Nanobody substitutions against a cupin domain-containing protein from Ruegeria haliotis

The target, a cupin domain-containing protein from Ruegeria haliotis, is represented by this sequence: MKQPQKLNPNGPAGALESITVVDPATVTDGKAVETGASYMGDDGDSLLVGIWDCTPYAEVFMAEAEGYPADEFCQVLQGSVTLTAADGTAQTFSAGDSYVLNKGWCGEFRVNEPFRKYYVMAA

The starting nanobody is: QVQLVESGGGLVQAGGSLRLACIASGRTVSTLTVAWFRQAPGKEREFVAAIRRGGGDTYYGESVKGRFTISRDNAKNTVYLQMNRLKPEDTAVYFCAAVPGPGRHIRFSPLYKFWGQGTQVTVSS

Numbering runs sequentially along each chain, without an antibody scheme. All structures and binding outcomes here are computed rather than measured.

The site combines strand residues of the target, including L48, E59, F61, Y119 and M121, with loops around V21, G41 and E66 and a short helical stretch at P24 to T26. The nanobody's CDR3 lies against the strands and neighboring loops, while CDR2 meets the target between T20 and P24. Each substitution is made in the working design, the best so far, and judged against it.

Checked in silico, L111F looks like a downgrade. In the starting binder, L111 of CDR3 rests against target M121 and A123, whereas the phenylalanine meets target P69 and A70. Both side chains are hydrophobic, but the ring may be too large for the leucine's place, and its new partners apparently do not compensate. L111 stays.

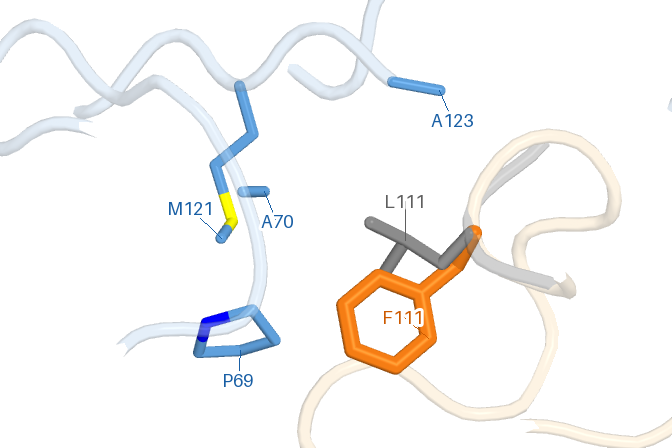
L111F beside target P69, A70, M121 and A123, with the old side chain gray, the new one orange and target residues blue. Throughout, dashed lines are the polar contacts of just the one model drawn; only those that persist from model to model count as bonds in the text.

Scoring R52K suggests much poorer binding. Binder R52, in CDR2, hydrogen bonds to the backbone of target T20 and V21 and lies against P24. With lysine, the binder cannot be placed reliably. The charge is conserved, so the likely loss is the flat guanidinium group, which can donate hydrogen bonds across a wider span than an amine.

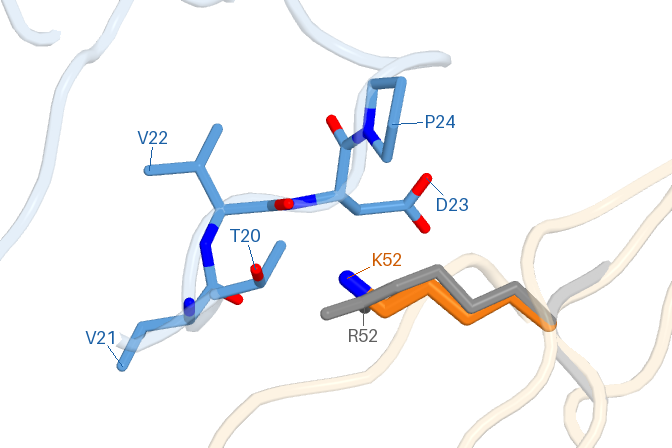
R52K superimposed on the earlier design's pose, with target T20 through P24.

Per the model, R104V probably lowers affinity sharply. Binder R104 extends from CDR3 among target V21, F61, Y68 and P69 and forms a salt bridge with E59. The valine design has no dependable pose. A short, neutral side chain presumably can neither fill that space nor pair with the acid, and the arginine is retained.

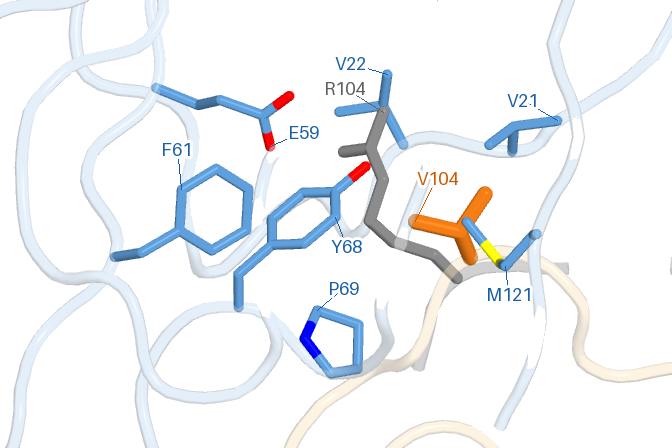
R104V overlaid on the earlier pose, among target V21, E59, F61, Y68 and P69.

F108L is predicted to weaken binding greatly. The ring of binder F108, in CDR3, covers target G41, S46 and L47 in a loop and L48 on the adjoining strand. Leucine leaves the docking uncertain. It is still hydrophobic, which suggests that this patch needs the breadth or flatness of a ring as well.

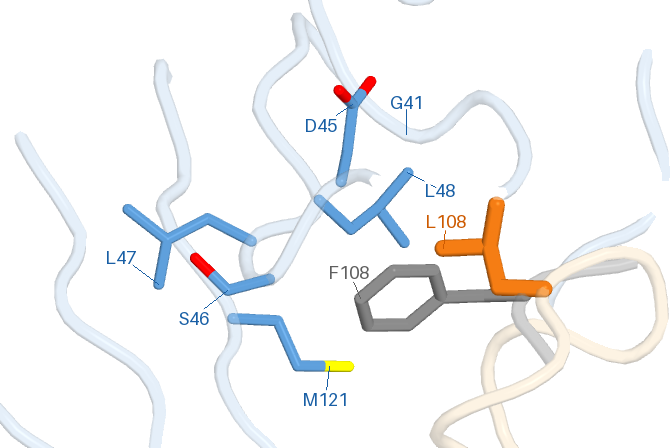
F108L placed on the earlier pose, near target G41, S46, L47 and L48.

On this prediction, R104M would make binding weaker. The binder adopts a different pose, with methionine against target I19, V21, G36, A37 and Y119. Of the arginine's partners only V21 remains, and the salt bridge to target E59 is gone. A long, flexible side chain can evidently find other packing, but length alone does not seem to hold the original arrangement.

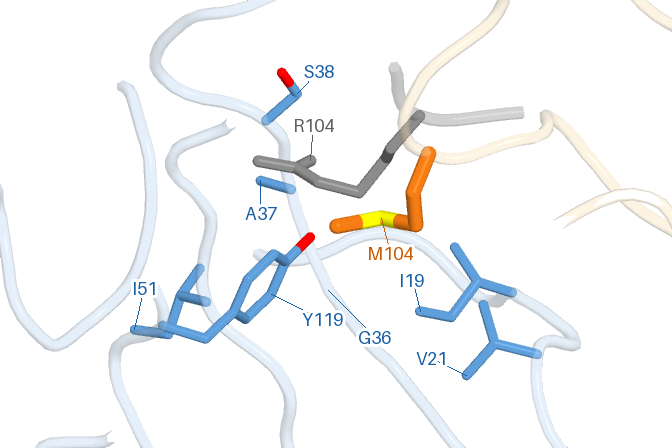
R104M with the old binder laid onto the new pose, showing target I19, V21, G36, A37 and Y119.

Variant H105L behaves in the calculation as a severely compromised binder. H105 of CDR3 sits among target V21, L48, Y119 and M121, surroundings that might seem to invite leucine, yet no convincing complex emerges. The flat shape or polar nitrogens of the imidazole may matter, though the contacts do not say which. The starting sequence is still the working design.

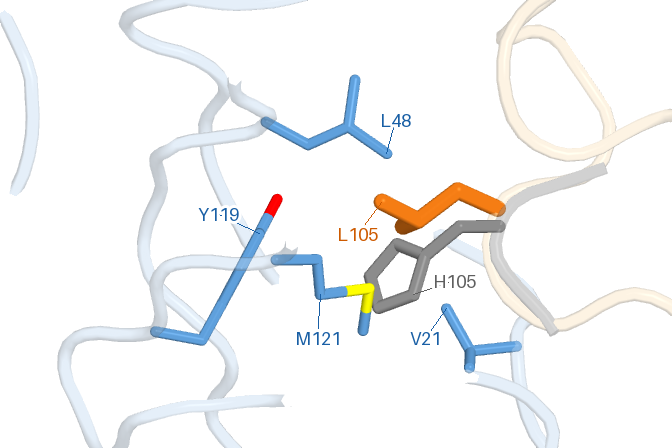
H105L among target V21, L48, Y119 and M121.

G54Y looks like an upgrade when checked in silico. The glycine in CDR2 has no consistent target partner, while tyrosine reaches A25 in the target's short helix. Elsewhere, binder R104 loses its packing against target Y68. Laying a ring over the alanine methyl group plausibly adds enough buried surface to outweigh that loss, and Y54 enters the working design.

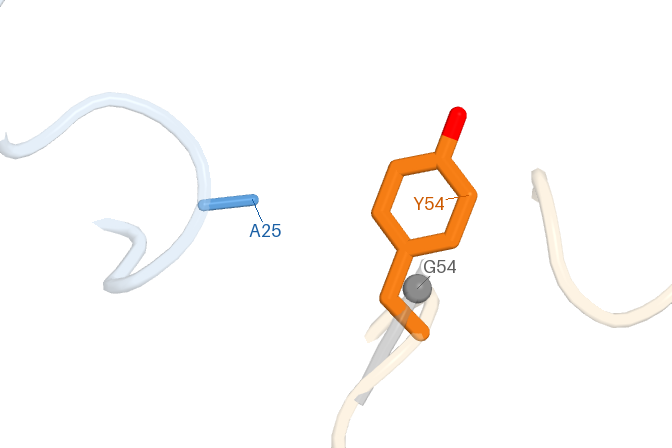
G54Y next to target A25.

The calculation for R53N suggests poorer binding. Binder R53, in CDR2, forms a salt bridge with target D23, and the shorter, neutral asparagine makes no lasting contact. The rest of the interface adjusts. Binder F47 gains a backbone hydrogen bond to target D43, and binder P102 trades target T26 for D23, while binder R52 loses its hydrogen bond to target V21 and binder Y59 leaves target T20. Losing the charge pair probably sets this off, so R53 stays.

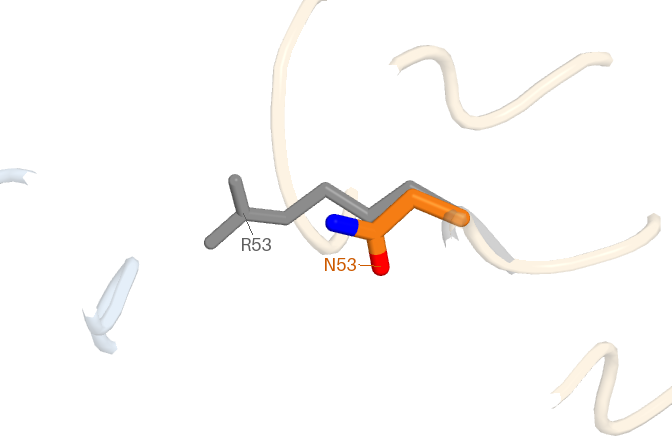
R53N, with the old binder superimposed on the new pose.

According to the model, G103A probably boosts affinity. This CDR3 position hydrogen bonds to target D23 through its backbone with either residue, so the differences lie elsewhere. Binder R104 regains its packing on target Y68 and adds a hydrogen bond to it. Binder R52 gains a salt bridge with target D23 while giving up its hydrogen bond to T20. The methyl group may restrict the loop to a useful conformation, and A103 is carried forward with Y54.

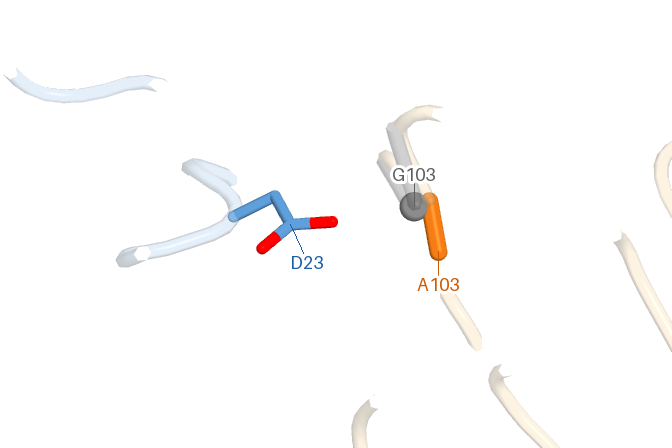
G103A beside target D23.

G55D is expected to leave binding about unchanged. Binder G55, in CDR2, has no regular contact, and aspartate only grazes target P24. Binder R52 loses its links to the target's V21 backbone and D23 carboxylate, and binder R104 its hydrogen bond to target Y68. The contacts do not explain why those losses cost so little. The working design keeps glycine.

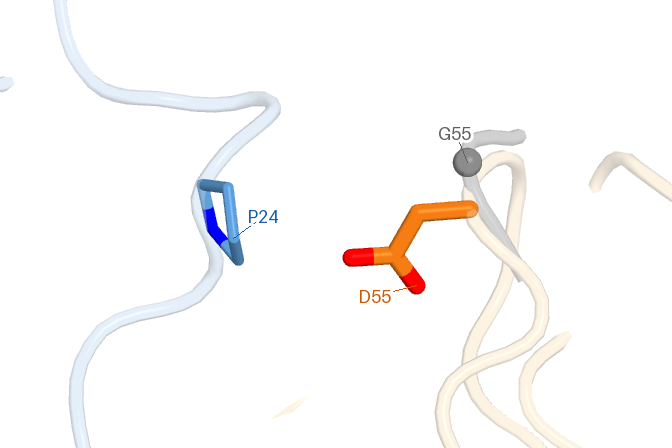
G55D near target P24.

As predicted here, R53L would make binding far weaker. Leucine cannot form the arginine's salt bridge with target D23, and the binder finds no trustworthy placement. With both a polar and a hydrophobic neutral replacement faring worse, the reasonable inference is that this CDR2 position needs reach and positive charge.

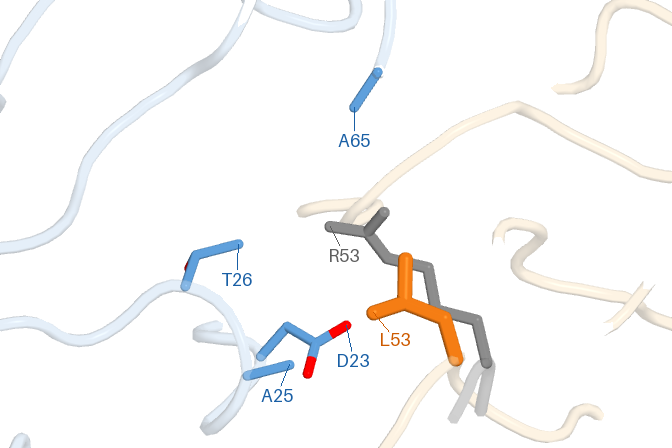
R53L with target D23, A25, T26 and A65.

Variant R52N is modelled as a much poorer binder. In the working design, R52 hydrogen bonds to the backbone of target V21, lies against D23 and P24, and pairs with the D23 charge. The asparagine design yields no reliable complex. An amide can donate hydrogen bonds and lysine offers length and charge, but this position appears to need the combination that arginine provides.

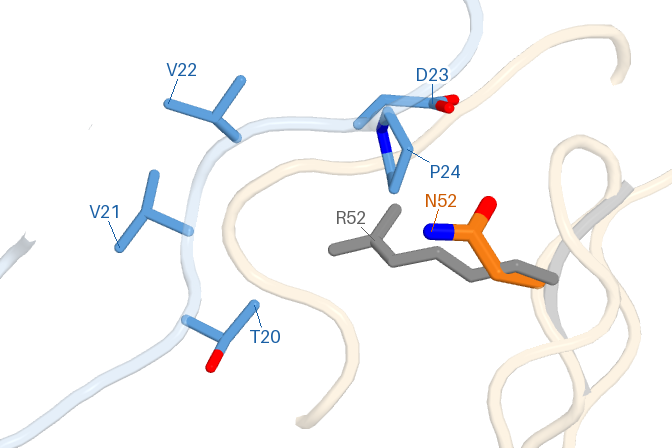
R52N overlaid on the earlier pose, alongside target T20 through P24.

In silico, Y59R looks like a wash. The binder's Y59, in CDR2, leans on target T20, which arginine merely brushes. Binder R52 meanwhile recovers its hydrogen bond to the target's T20 backbone and loses its salt bridge with D23. The tyrosine's packing may be a modest contribution, or the changes may offset each other. With nothing gained, Y59 remains.

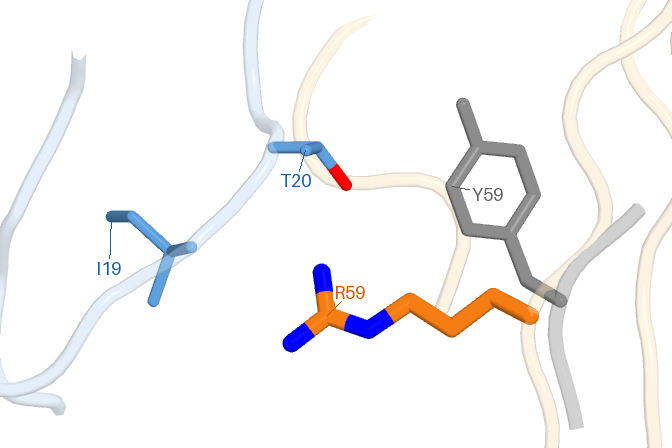
Y59R beside target I19 and T20.

Scoring R104Y points to far poorer binding. The arginine it replaces contacts target V21, F61, Y68 and P69, pairs with E59 and hydrogen bonds to Y68, although it also sits near the like charge of target K117. Tyrosine would remove that repulsion, but its pose is unresolved. Valine, methionine and tyrosine differ widely in shape and all lack the charge, which implicates the salt bridge to target E59.

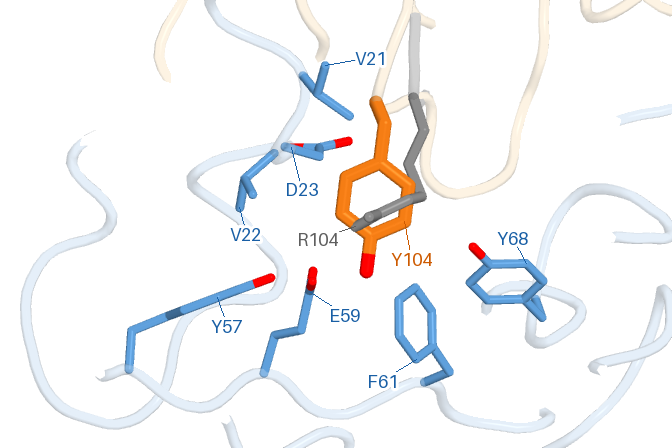
R104Y set onto the earlier pose, with target V21, Y57, E59, F61 and Y68.

Per the model, P102M probably lowers affinity a great deal. Binder P102, in CDR3, nestles against target T26, F61 and A65, and with methionine there is no well-defined binding mode. Proline is compact and constrains the backbone, so a long, flexible replacement could spoil both the local fit and the presentation of the CDR3 residues that follow.

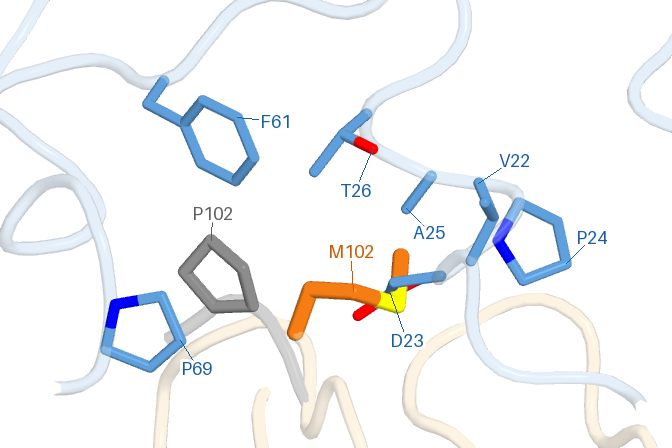
P102M superimposed on the earlier pose, near target D23, T26, F61 and P69.

V99I strengthens predicted binding. Neither valine nor isoleucine at this CDR3 position makes a persistent target contact, and the only other change is that binder R52 loses its salt bridge with target D23. The contacts therefore do not account for the gain. Better packing within the nanobody is one possibility. I99 joins Y54 and A103 in the working design.

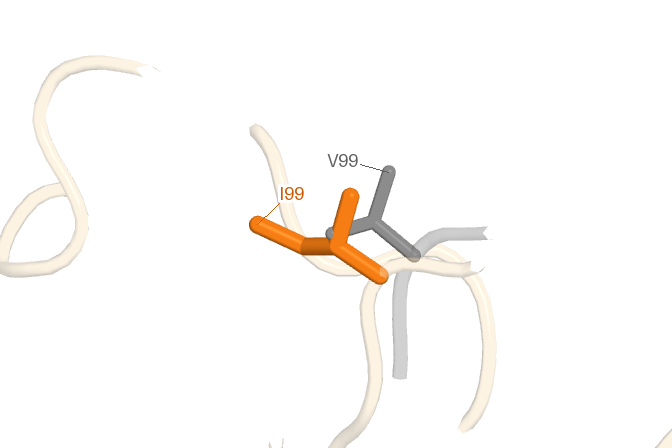
The V99I substitution in the binder.

On this prediction, A103K would make binding much weaker. Binder A103 hydrogen bonds through its backbone to target D23, so a lysine near that acid might look attractive, but the resulting complex is too uncertain to interpret. Where the main chain approaches the target this closely, there may be room for a methyl group and little more. Alanine is kept.

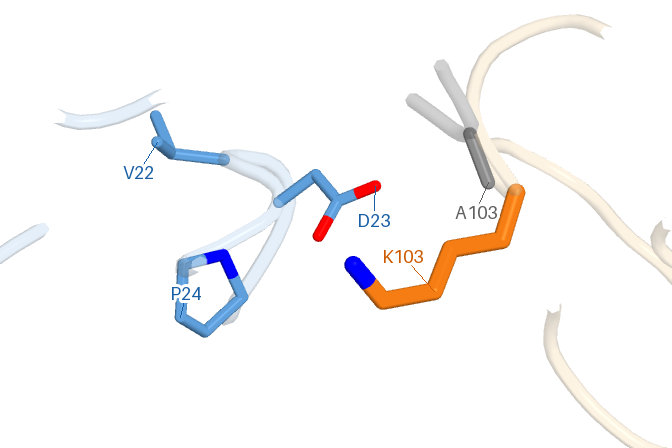
A103K beside target V22, D23 and P24.

Variant F108I behaves computationally as a badly compromised binder. F108 in the working design lies on target G41, L47 and L48, whereas isoleucine holds no stable contact and the pose shifts. Binder framework residue E44 parts from target D43, binder Y54 leaves target A25, and binder R52 loses its hydrogen bond to target V21. Together with the leucine result, this suggests that the aromatic ring helps seat the whole nanobody.

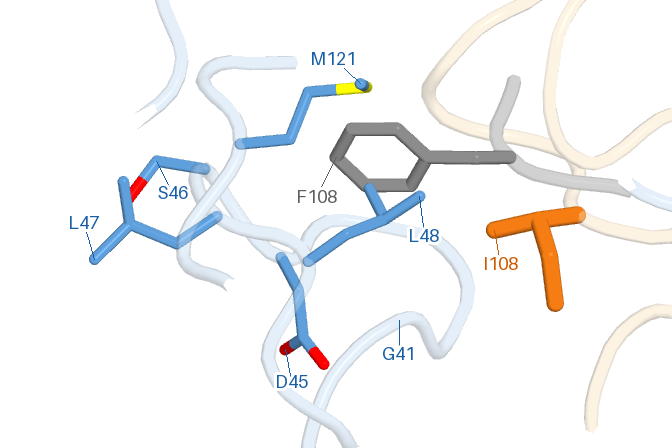
F108I with target G41, S46, L47 and L48.

The best design carries G54Y, V99I and G103A, and is predicted to bind far better than the start, with a confidently modelled interface. Its sequence is: QVQLVESGGGLVQAGGSLRLACIASGRTVSTLTVAWFRQAPGKEREFVAAIRRYGGDTYYGESVKGRFTISRDNAKNTVYLQMNRLKPEDTAVYFCAAIPGPARHIRFSPLYKFWGQGTQVTVSS

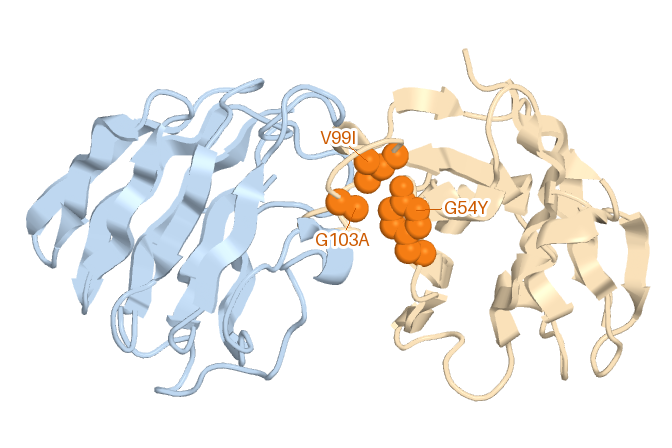
The whole final complex, with the target pale blue, the binder pale orange and the side chains from G54Y, V99I and G103A as orange spheres.

Against this target, the predictions favor arginines at the acidic and backbone sites and rings on the hydrophobic patches. In CDR3, that means R104 reaching target E59, P102 against target T26, F61 and A65, H105 among target V21, L48, Y119 and M121, and F108 over target G41, L47 and L48. In CDR2, it means R53 paired with target D23 and R52 along the target backbone at V21. The additional salt bridge from binder R52 to target D23 comes and goes, and appears dispensable. Binder K113 also pairs with target E66, though no substitution tests its importance.

Around that core, the predictions favor modest additions to the binder: a tyrosine at 54 to cover target A25, an alanine at 103 and an isoleucine at 99. Binder positions 55 and 59 tolerate the replacements tried without benefiting. The changes to avoid are neutralizing the interface arginines or exchanging R52 for lysine, replacing H105 or F108 with an aliphatic side chain, putting a long side chain at 102 or 103, and enlarging L111 to phenylalanine.